Engineer: The target is a head-tail joining protein from an unclassified Sphingobium: MRPDEEAALADIRAAFSETVIYTGAGLASKPIPAVRMEDGAPAFQGAGSTLRKITFEIAQADLPSEPRKGDLLVSDGVECKVIDRTRRDDVAAWWLVVQA

The starting binder is a nanobody, numbered sequentially rather than by an antibody scheme: QVQLQESGGGLVQAGGSLRLSCAASAALSDLSFIGWYRQAPGKERAAAAAALGDGMTLAADSVKGRFTISRDNAKNTVYLQMNSLKPEDTAVYYCAAARDLASGKFYWGQGTQVTVSS

Folding the sequences together gives this model.
């Protein structure tokens, strides 16, 4: 990753991060920074709106090993289970889809 | 170069709602980032909500569950729906965009004032 790309990503993470409590990937209920991301919905939705998918971005450096399905993530007091993972080497992160 | 024009600010009572708009001079598909920052009196400018080029949206911890960002690609416009407004949400809200986050170049609108009365 180029240094200018790392700086831009760090600014975004700092601006939008929250602390989650993560269990898995070598961690036991450890607070780590994460960025909550959601699929966008059209602004003019009426009845029949599409359900939103929640994904957390976690830096690879904050996880000692690979995250796996079944890992636990507590966000704002709500326990979520990791149901899918995507490795994002271009941003040095994991994208974890969660289910509450 | 991207020009951004905010609208929809105003005065609202606590608990109320407002919807901000940001019209961009470029197609939203050309932007890797477009979002909203805010600056309250005496405070530094802080992120509120954003949309990434892949359609993912972000929200700051202080506004999650209350603010929702969305887009209308046909109009090159992003919206910020602000619900359950609090006096601490009082700020000038700025639209910001980047074509390429790695470049570090951000384009900013002029800002729109949101005032939430108790």
């Amino acid at each position: 990753m180029r240094p200018d790309e790392e700086a831009a990503l760090a600014d975004i993470r700092a601006a939008f991060s929250e602390t989650v409590i993560y269990t898995g990937a070598g961690l036991a209920s450890k607070p780590i920074p994460a960025v909550r991301m959601e699929d966008g919905a059209p602004a003019f939705q009426g009845a029949g709106s599409t359900l939103r998918k929640i994904t957390f971005e976690i830096a690879q450096a904050d996880l000692p090993s690979e995250p796996r399905k079944g890992d636990l993530l507590v966000s704002d007091g709500v326990e979520c289970k990791v149901i899918d993972r995507t490795r994002r080497d271009d941003v040095a992160a994991w994208w974890l889809v969660v289910q509450a | 170069q991207v020009q951004l024009q905010e609208s929809g600010g105003g005065l609202v009572q606590a608990g109320g709602s407002l919807r901000l708009s940001c019209a961009a001079s470029a197609a939203l598909s050309d932007l890797s980032f477009i979002g909203w920052y805010r600056q309250a009196p005496g405070k530094e400018r802080a992120a509120a909500a954003a949309a990434l080029g892949d359609g993912m949206t972000l929200a700051a911890d202080s506004v999650k569950g209350r603010f929702t960002i969305s887009r209308d690609n046909a109009k090159n416009t992003v919206y910020l729906q602000m619900n359950s407004l609090k006096p601490e949400d009082t700020a000038v809200y700025y639209c910001a965009a980047a074509r390429d986050l790695a470049s570090g170049k951000f384009y900013w609108g002029q800002g729109t004032q949101v005032t939430v009365s108790s």

What does the site look like?

Analyst: The target offers hydrophobic L9, I12 and F16 on helix, V35, M37 and W95 on strands, and V91 in a loop. The site also includes acidic D4, E5, E18, E38, D39 and D90. The starting nanobody has no reliable placement on it. Every structure and change in binding here is predicted, not measured.

Engineer: Is predicted binding preserved, improved or reduced by D54G and T57N in the binder's CDR2?

Analyst: Reduced. The pair removes a negative charge and swaps a branched hydroxyl side chain for an amide. Neither design is reliably placed, so contacts cannot explain the decline.

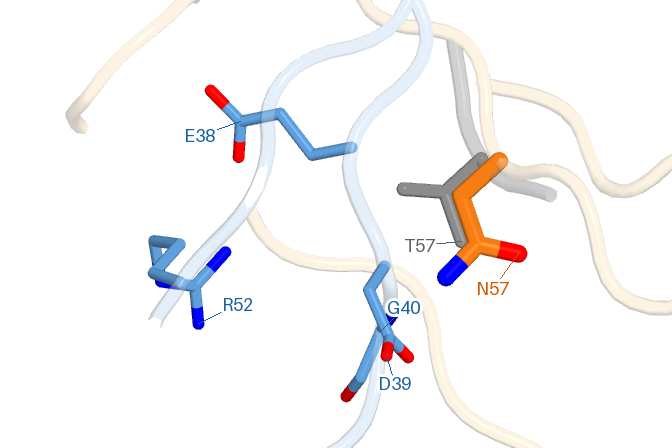
T57N near target E38, D39 and R52, with the old side chain gray, the new one orange and target residues blue. Each close-up shows one of several predicted models, with close polar atoms joined by dashes; a bond that most other predictions lack is treated as absent in the text.

Engineer: Are G55R and L58F, also in CDR2, favorable?

Analyst: No, they are predicted to be unfavorable. Both add bulk, and arginine replaces a flexible glycine, but the binding geometry remains too uncertain to identify a cause.

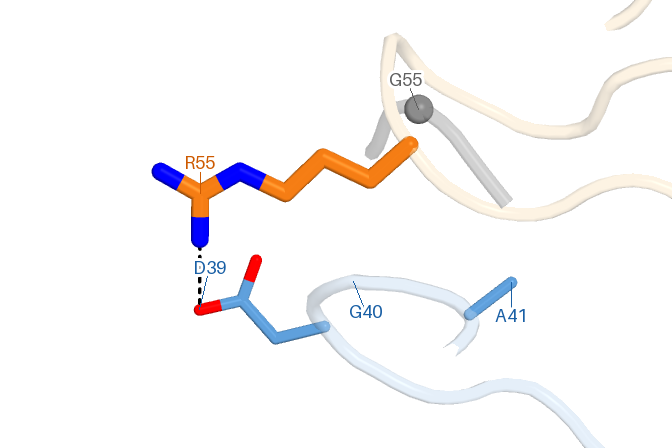
G55R near target D39, G40 and A41, with the old binder laid onto the new pose.

Engineer: With D54M and L58K in that loop, should we expect improvement?

Analyst: No, expect a decline. An acid becomes hydrophobic and a hydrophobic residue becomes basic, again without trustworthy contacts to interpret. The start remains the best design so far.

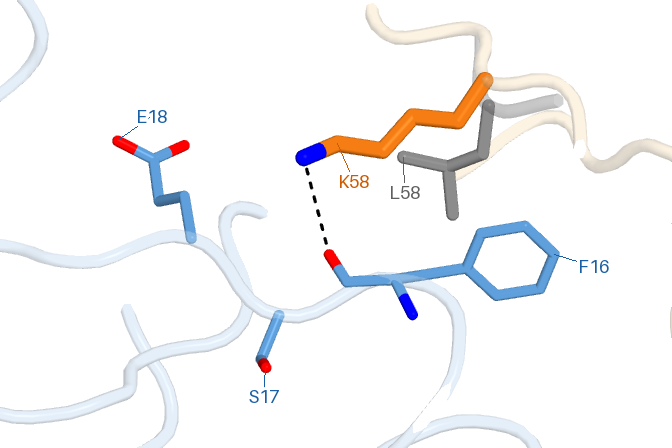
L58K near target F16, S17 and E18, with the old binder laid onto the new pose.

Engineer: Do A102R and G104K in CDR3 make a weaker binder?

Analyst: A stronger one is predicted, and both carry forward. A defined interface appears: binder R102 hydrogen-bonds to the backbone of target D90, and binder K104 rests against target D4 and A7. Positive charge plausibly suits this acidic region, though neither substitution can be credited alone.

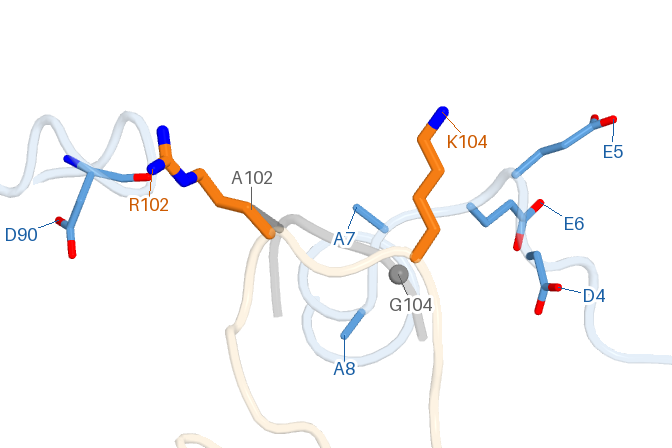
A102R and G104K near target D4, A7 and D90, with the old binder laid onto the new pose.

Engineer: What's the verdict on R102T?

Analyst: No real change in predicted binding. The shorter threonine loses the hydrogen bond and only grazes target A7 and D90, suggesting that bond is dispensable. The best design so far keeps R102.

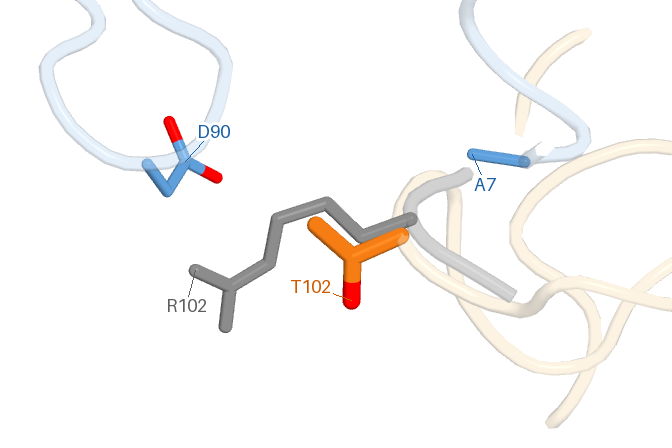
R102T near target A7 and D90.

Engineer: Would A50I and L52R in CDR2 make binding worse or better?

Analyst: Far worse, by prediction. Binder A50 sat against target F16, and binder L52 against target W95; now the nanobody has no dependable placement. Crowding the first aromatic ring or putting a charge beside the second could be responsible.

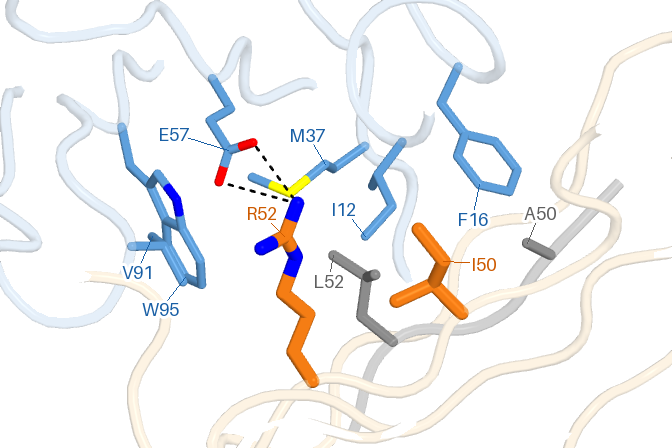
L52R and A50I near target F16, M37 and W95.

Engineer: Is binding preserved, improved or reduced after R102K and F106M in CDR3?

Analyst: Preserved in the prediction, and neither is adopted. Binder K102 trades the bond to target D90 for packing and a backbone hydrogen bond with target E5. Binder F106 lay against target A8, D11 and I12, whereas methionine finds no lasting contact. Binder D61 also approaches the like-charged target D76. The new contacts may offset these costs, or the costs may be small.

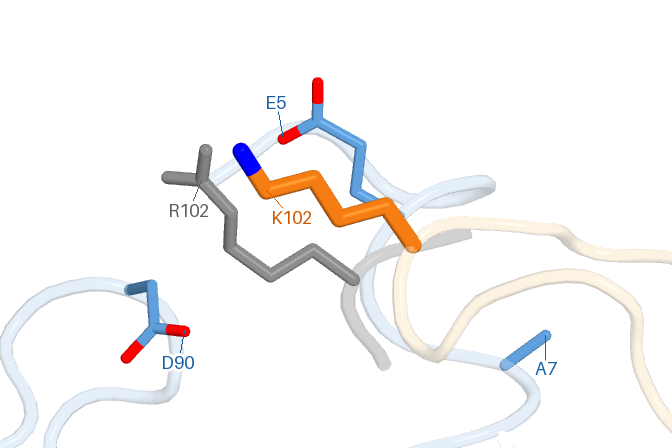
R102K near target E5, A7 and D90.

Engineer: Is pairing A50L with L58V in CDR2 favorable?

Analyst: No, it is computed to be unfavorable. Both original residues touched target F16, with binder L58 also reaching target M37, and the placement now becomes uncertain. Leucine may be too large at binder position 50, or valine too short at 58.

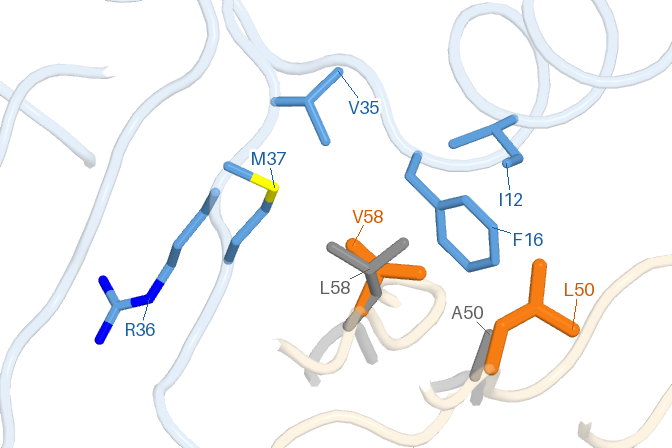
L58V and A50L near target F16, V35 and M37.

Engineer: Should we expect a gain from S103F and K104G in CDR3?

Analyst: No, expect no meaningful change. The backbone hydrogen bond to target A8 passes from binder S103 to G104, while F103 finds no steady partner. The lysine's packing goes, but binder D54 gains a salt bridge to target R88, and binder L101 and K105 meet target L9 and E5, respectively. The interface seems to compensate by rearranging. Neither substitution is kept.

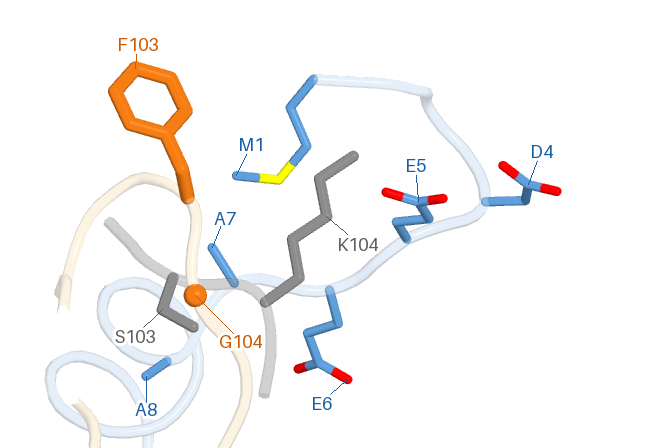
K104G and S103F near target D4, E5, A7 and A8.

Engineer: Does L52I in CDR2 weaken the binder?

Analyst: It is predicted to be equivalent. Isoleucine contacts target M37 instead of W95, and binder D54 also leaves that tryptophan. One hydrophobic contact apparently substitutes for another. The binder keeps L52.

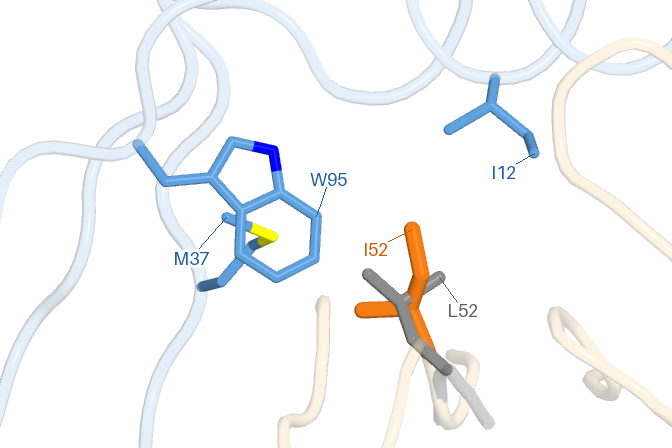
L52I near target I12, M37 and W95.

Engineer: What's the verdict on L58G in CDR2 with S103G in CDR3?

Analyst: Much weaker predicted binding, with no reliable placement. Glycine removes the side chain that covered target F16 and M37. The second glycine could still make a backbone bond to target A8, but may loosen CDR3. Their effects cannot be separated.

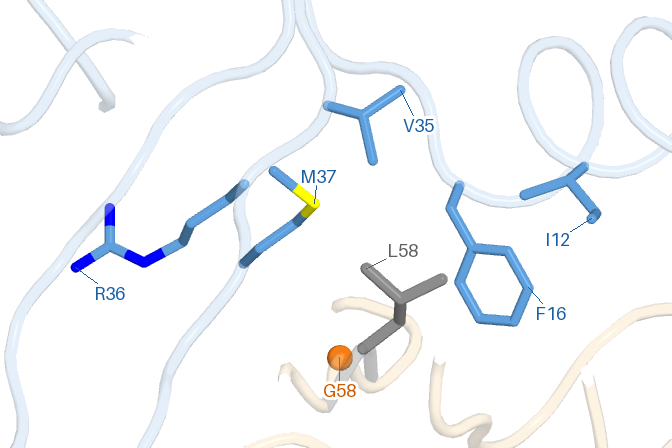
L58G near target F16 and M37, with the variant laid onto the earlier design's pose.

Engineer: Would A98S and K104G in CDR3 be worse or better?

Analyst: Worse in the prediction, and the interface becomes uncertain. Binder A98 only brushed target A8, while binder K104 lay against target D4 and A7. K104G was tolerated alongside S103F, so the cost may come from serine or from this particular combination.

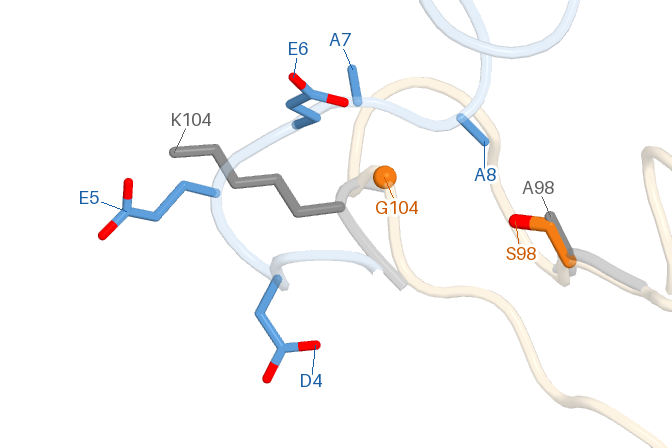
K104G and A98S near target D4, A7 and A8, with the variant laid onto the earlier design's pose.

Engineer: Do D54E and T57S in CDR2 preserve, improve or reduce binding?

Analyst: They reduce predicted binding. Binder D54 touched target W95, and binder T57 paired backbone to backbone with target E38. Although both substitutions are conservative, the placement is no longer dependable. Aspartate's length or threonine's branching may help shape this loop.

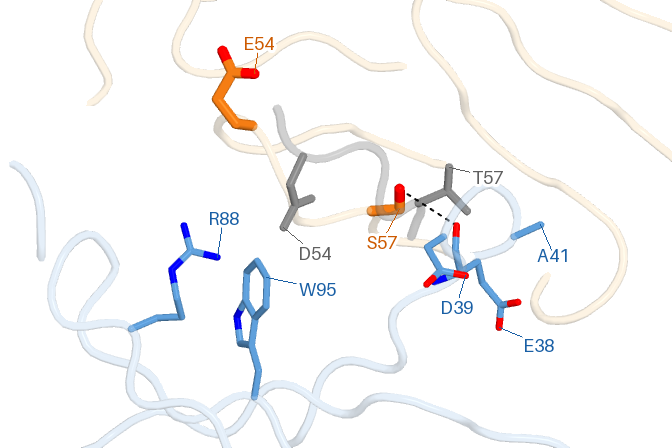
T57S and D54E near target E38, R88 and W95.

Engineer: Are L58M in CDR2 and L101I in CDR3 favorable?

Analyst: Yes, the pair is predicted to be favorable and joins the best design so far. Binder M58 retains target F16 and M37 and adds V35. Binder I101 keeps its backbone bond to target L9 and its contact with V91, while adding packing against L9 and I12. Binder R102 also meets target V91. Longer reach and different branching may fit this hydrophobic surface better, though neither is isolated.

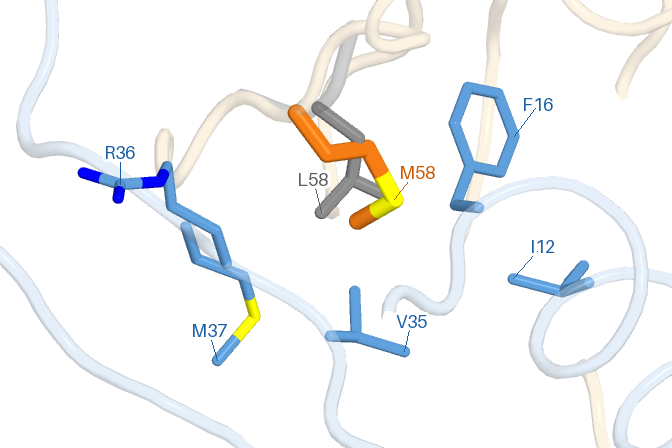
L58M near target F16, V35 and M37.

Engineer: If we introduce F33V in CDR1 and S103K in CDR3, should binding improve?

Analyst: No, expect a large decline. Binder F33 covered target I12 and F16, and binder S103 made a backbone bond to target A8. The new design cannot be placed reliably. Valine probably cannot fill the ring's space, although lysine may also disturb CDR3.

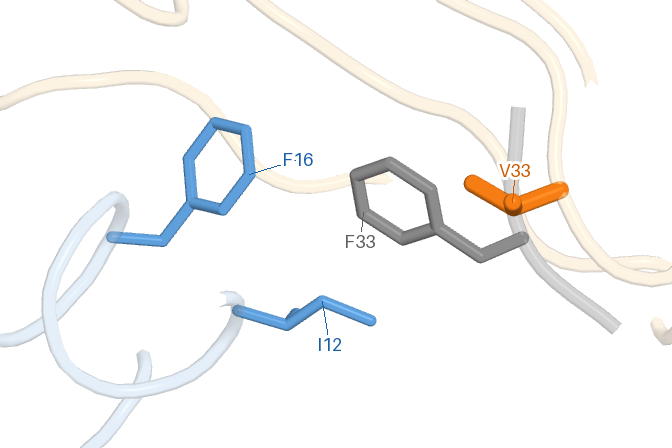
F33V near target I12 and F16.

Engineer: Do D54G in CDR2 and R102G in CDR3 make a weaker binder?

Analyst: Yes, a far weaker one is predicted. The original side chains touched target W95 and V91, respectively, and no clear interface remains. Two glycines remove that packing and may make both loops too flexible.

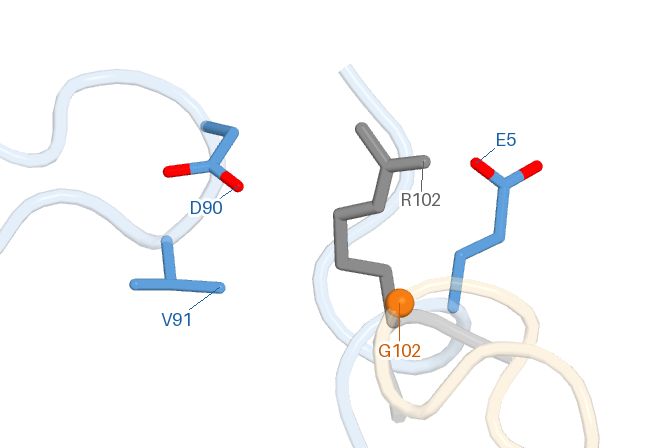
R102G near target E5, D90 and V91, with the variant laid onto the earlier design's pose.

Engineer: What's the verdict on M56N in CDR2 with R102I in CDR3?

Analyst: Much weaker computed binding, with the placement in doubt. Binder M56 nestled among target M37, E38, D39, T55 and W95, a space that shorter, polar asparagine probably fills poorly. Binder R102, which touched target V91, tolerated threonine earlier. That points toward the methionine's loss without clearing isoleucine.

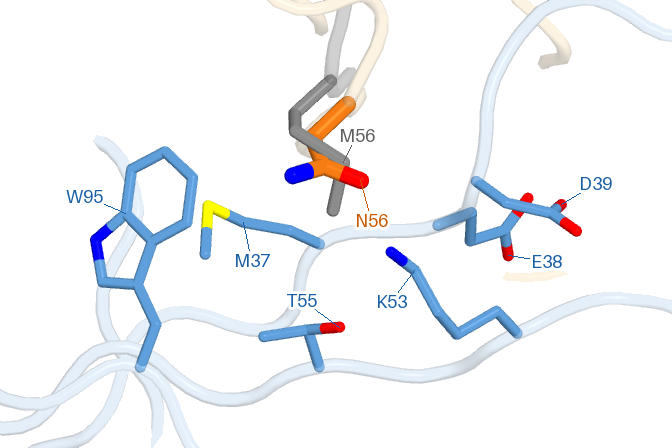
M56N near target M37, E38, D39, T55 and W95.

Engineer: Would A98K in CDR3 make binding worse or better?

Analyst: Far better, by prediction, and it is kept. Alanine had no consistent contact in the best design so far, and lysine only skims target A8 and I12. Elsewhere, binder R102 moves from target V91 to E5 and L9, binder M58 loses target M37, and binder I101 loses its backbone bond to target L9. These contacts do not explain so large a gain. Lysine may reshape CDR3 or complement the acidic surroundings.

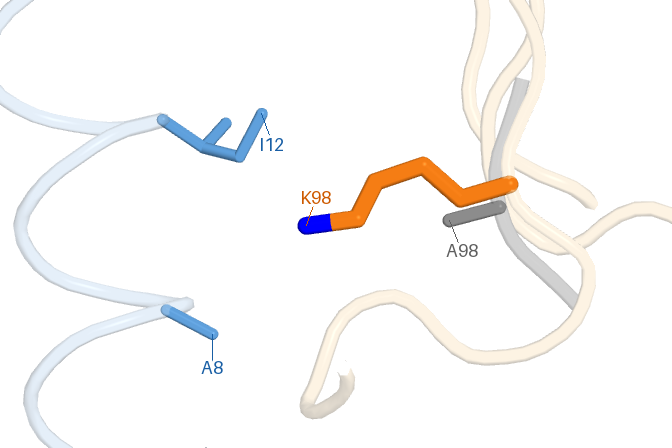
A98K near target A8 and I12.

Engineer: Which design is best overall?

Analyst: The one carrying L58M, A98K, L101I, A102R and G104K: QVQLQESGGGLVQAGGSLRLSCAASAALSDLSFIGWYRQAPGKERAAAAAALGDGMTMAADSVKGRFTISRDNAKNTVYLQMNSLKPEDTAVYYCAAKRDIRSKKFYWGQGTQVTVSS

It is predicted to bind far better than the start, with a confidently modelled interface.

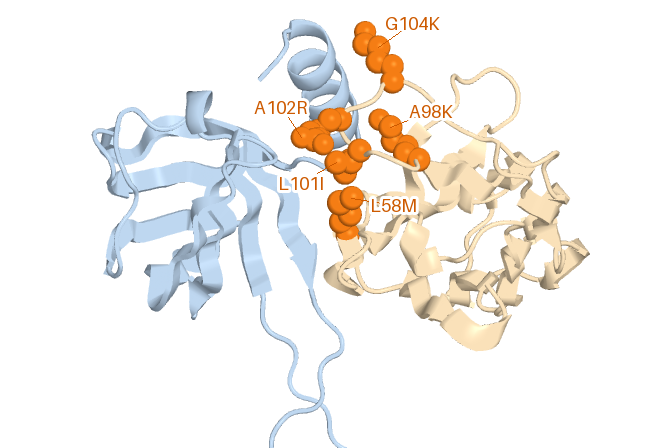
The final complex, with the target pale blue, the binder pale orange and side chains that differ from the start as orange spheres.

Engineer: What does this target want from a binder?

Analyst: The predictions favor closely fitted hydrophobic contacts. Around target F16, that means aromatic F33, small A50 and long M58 on the binder, alongside framework A47. Near target W95 and M37, they favor binder M56 and leucine or isoleucine at 52, with D54 retained and T57 bonded to the backbone of target E38.

In CDR3, they favor branched I101 against target L9 and I12, and lysine at 98, the only gain traced to a single substitution. Basic residues at binder positions 102 and 104 help as a pair, although each is replaceable in some settings, as is F106.

The predictions argue against bulk at binder position 50, charge at 52, a short polar residue at 56, smaller side chains at 33 or 58, and glycines at 54 and 102. Each warning comes from paired substitutions, so the individual causes remain inferences.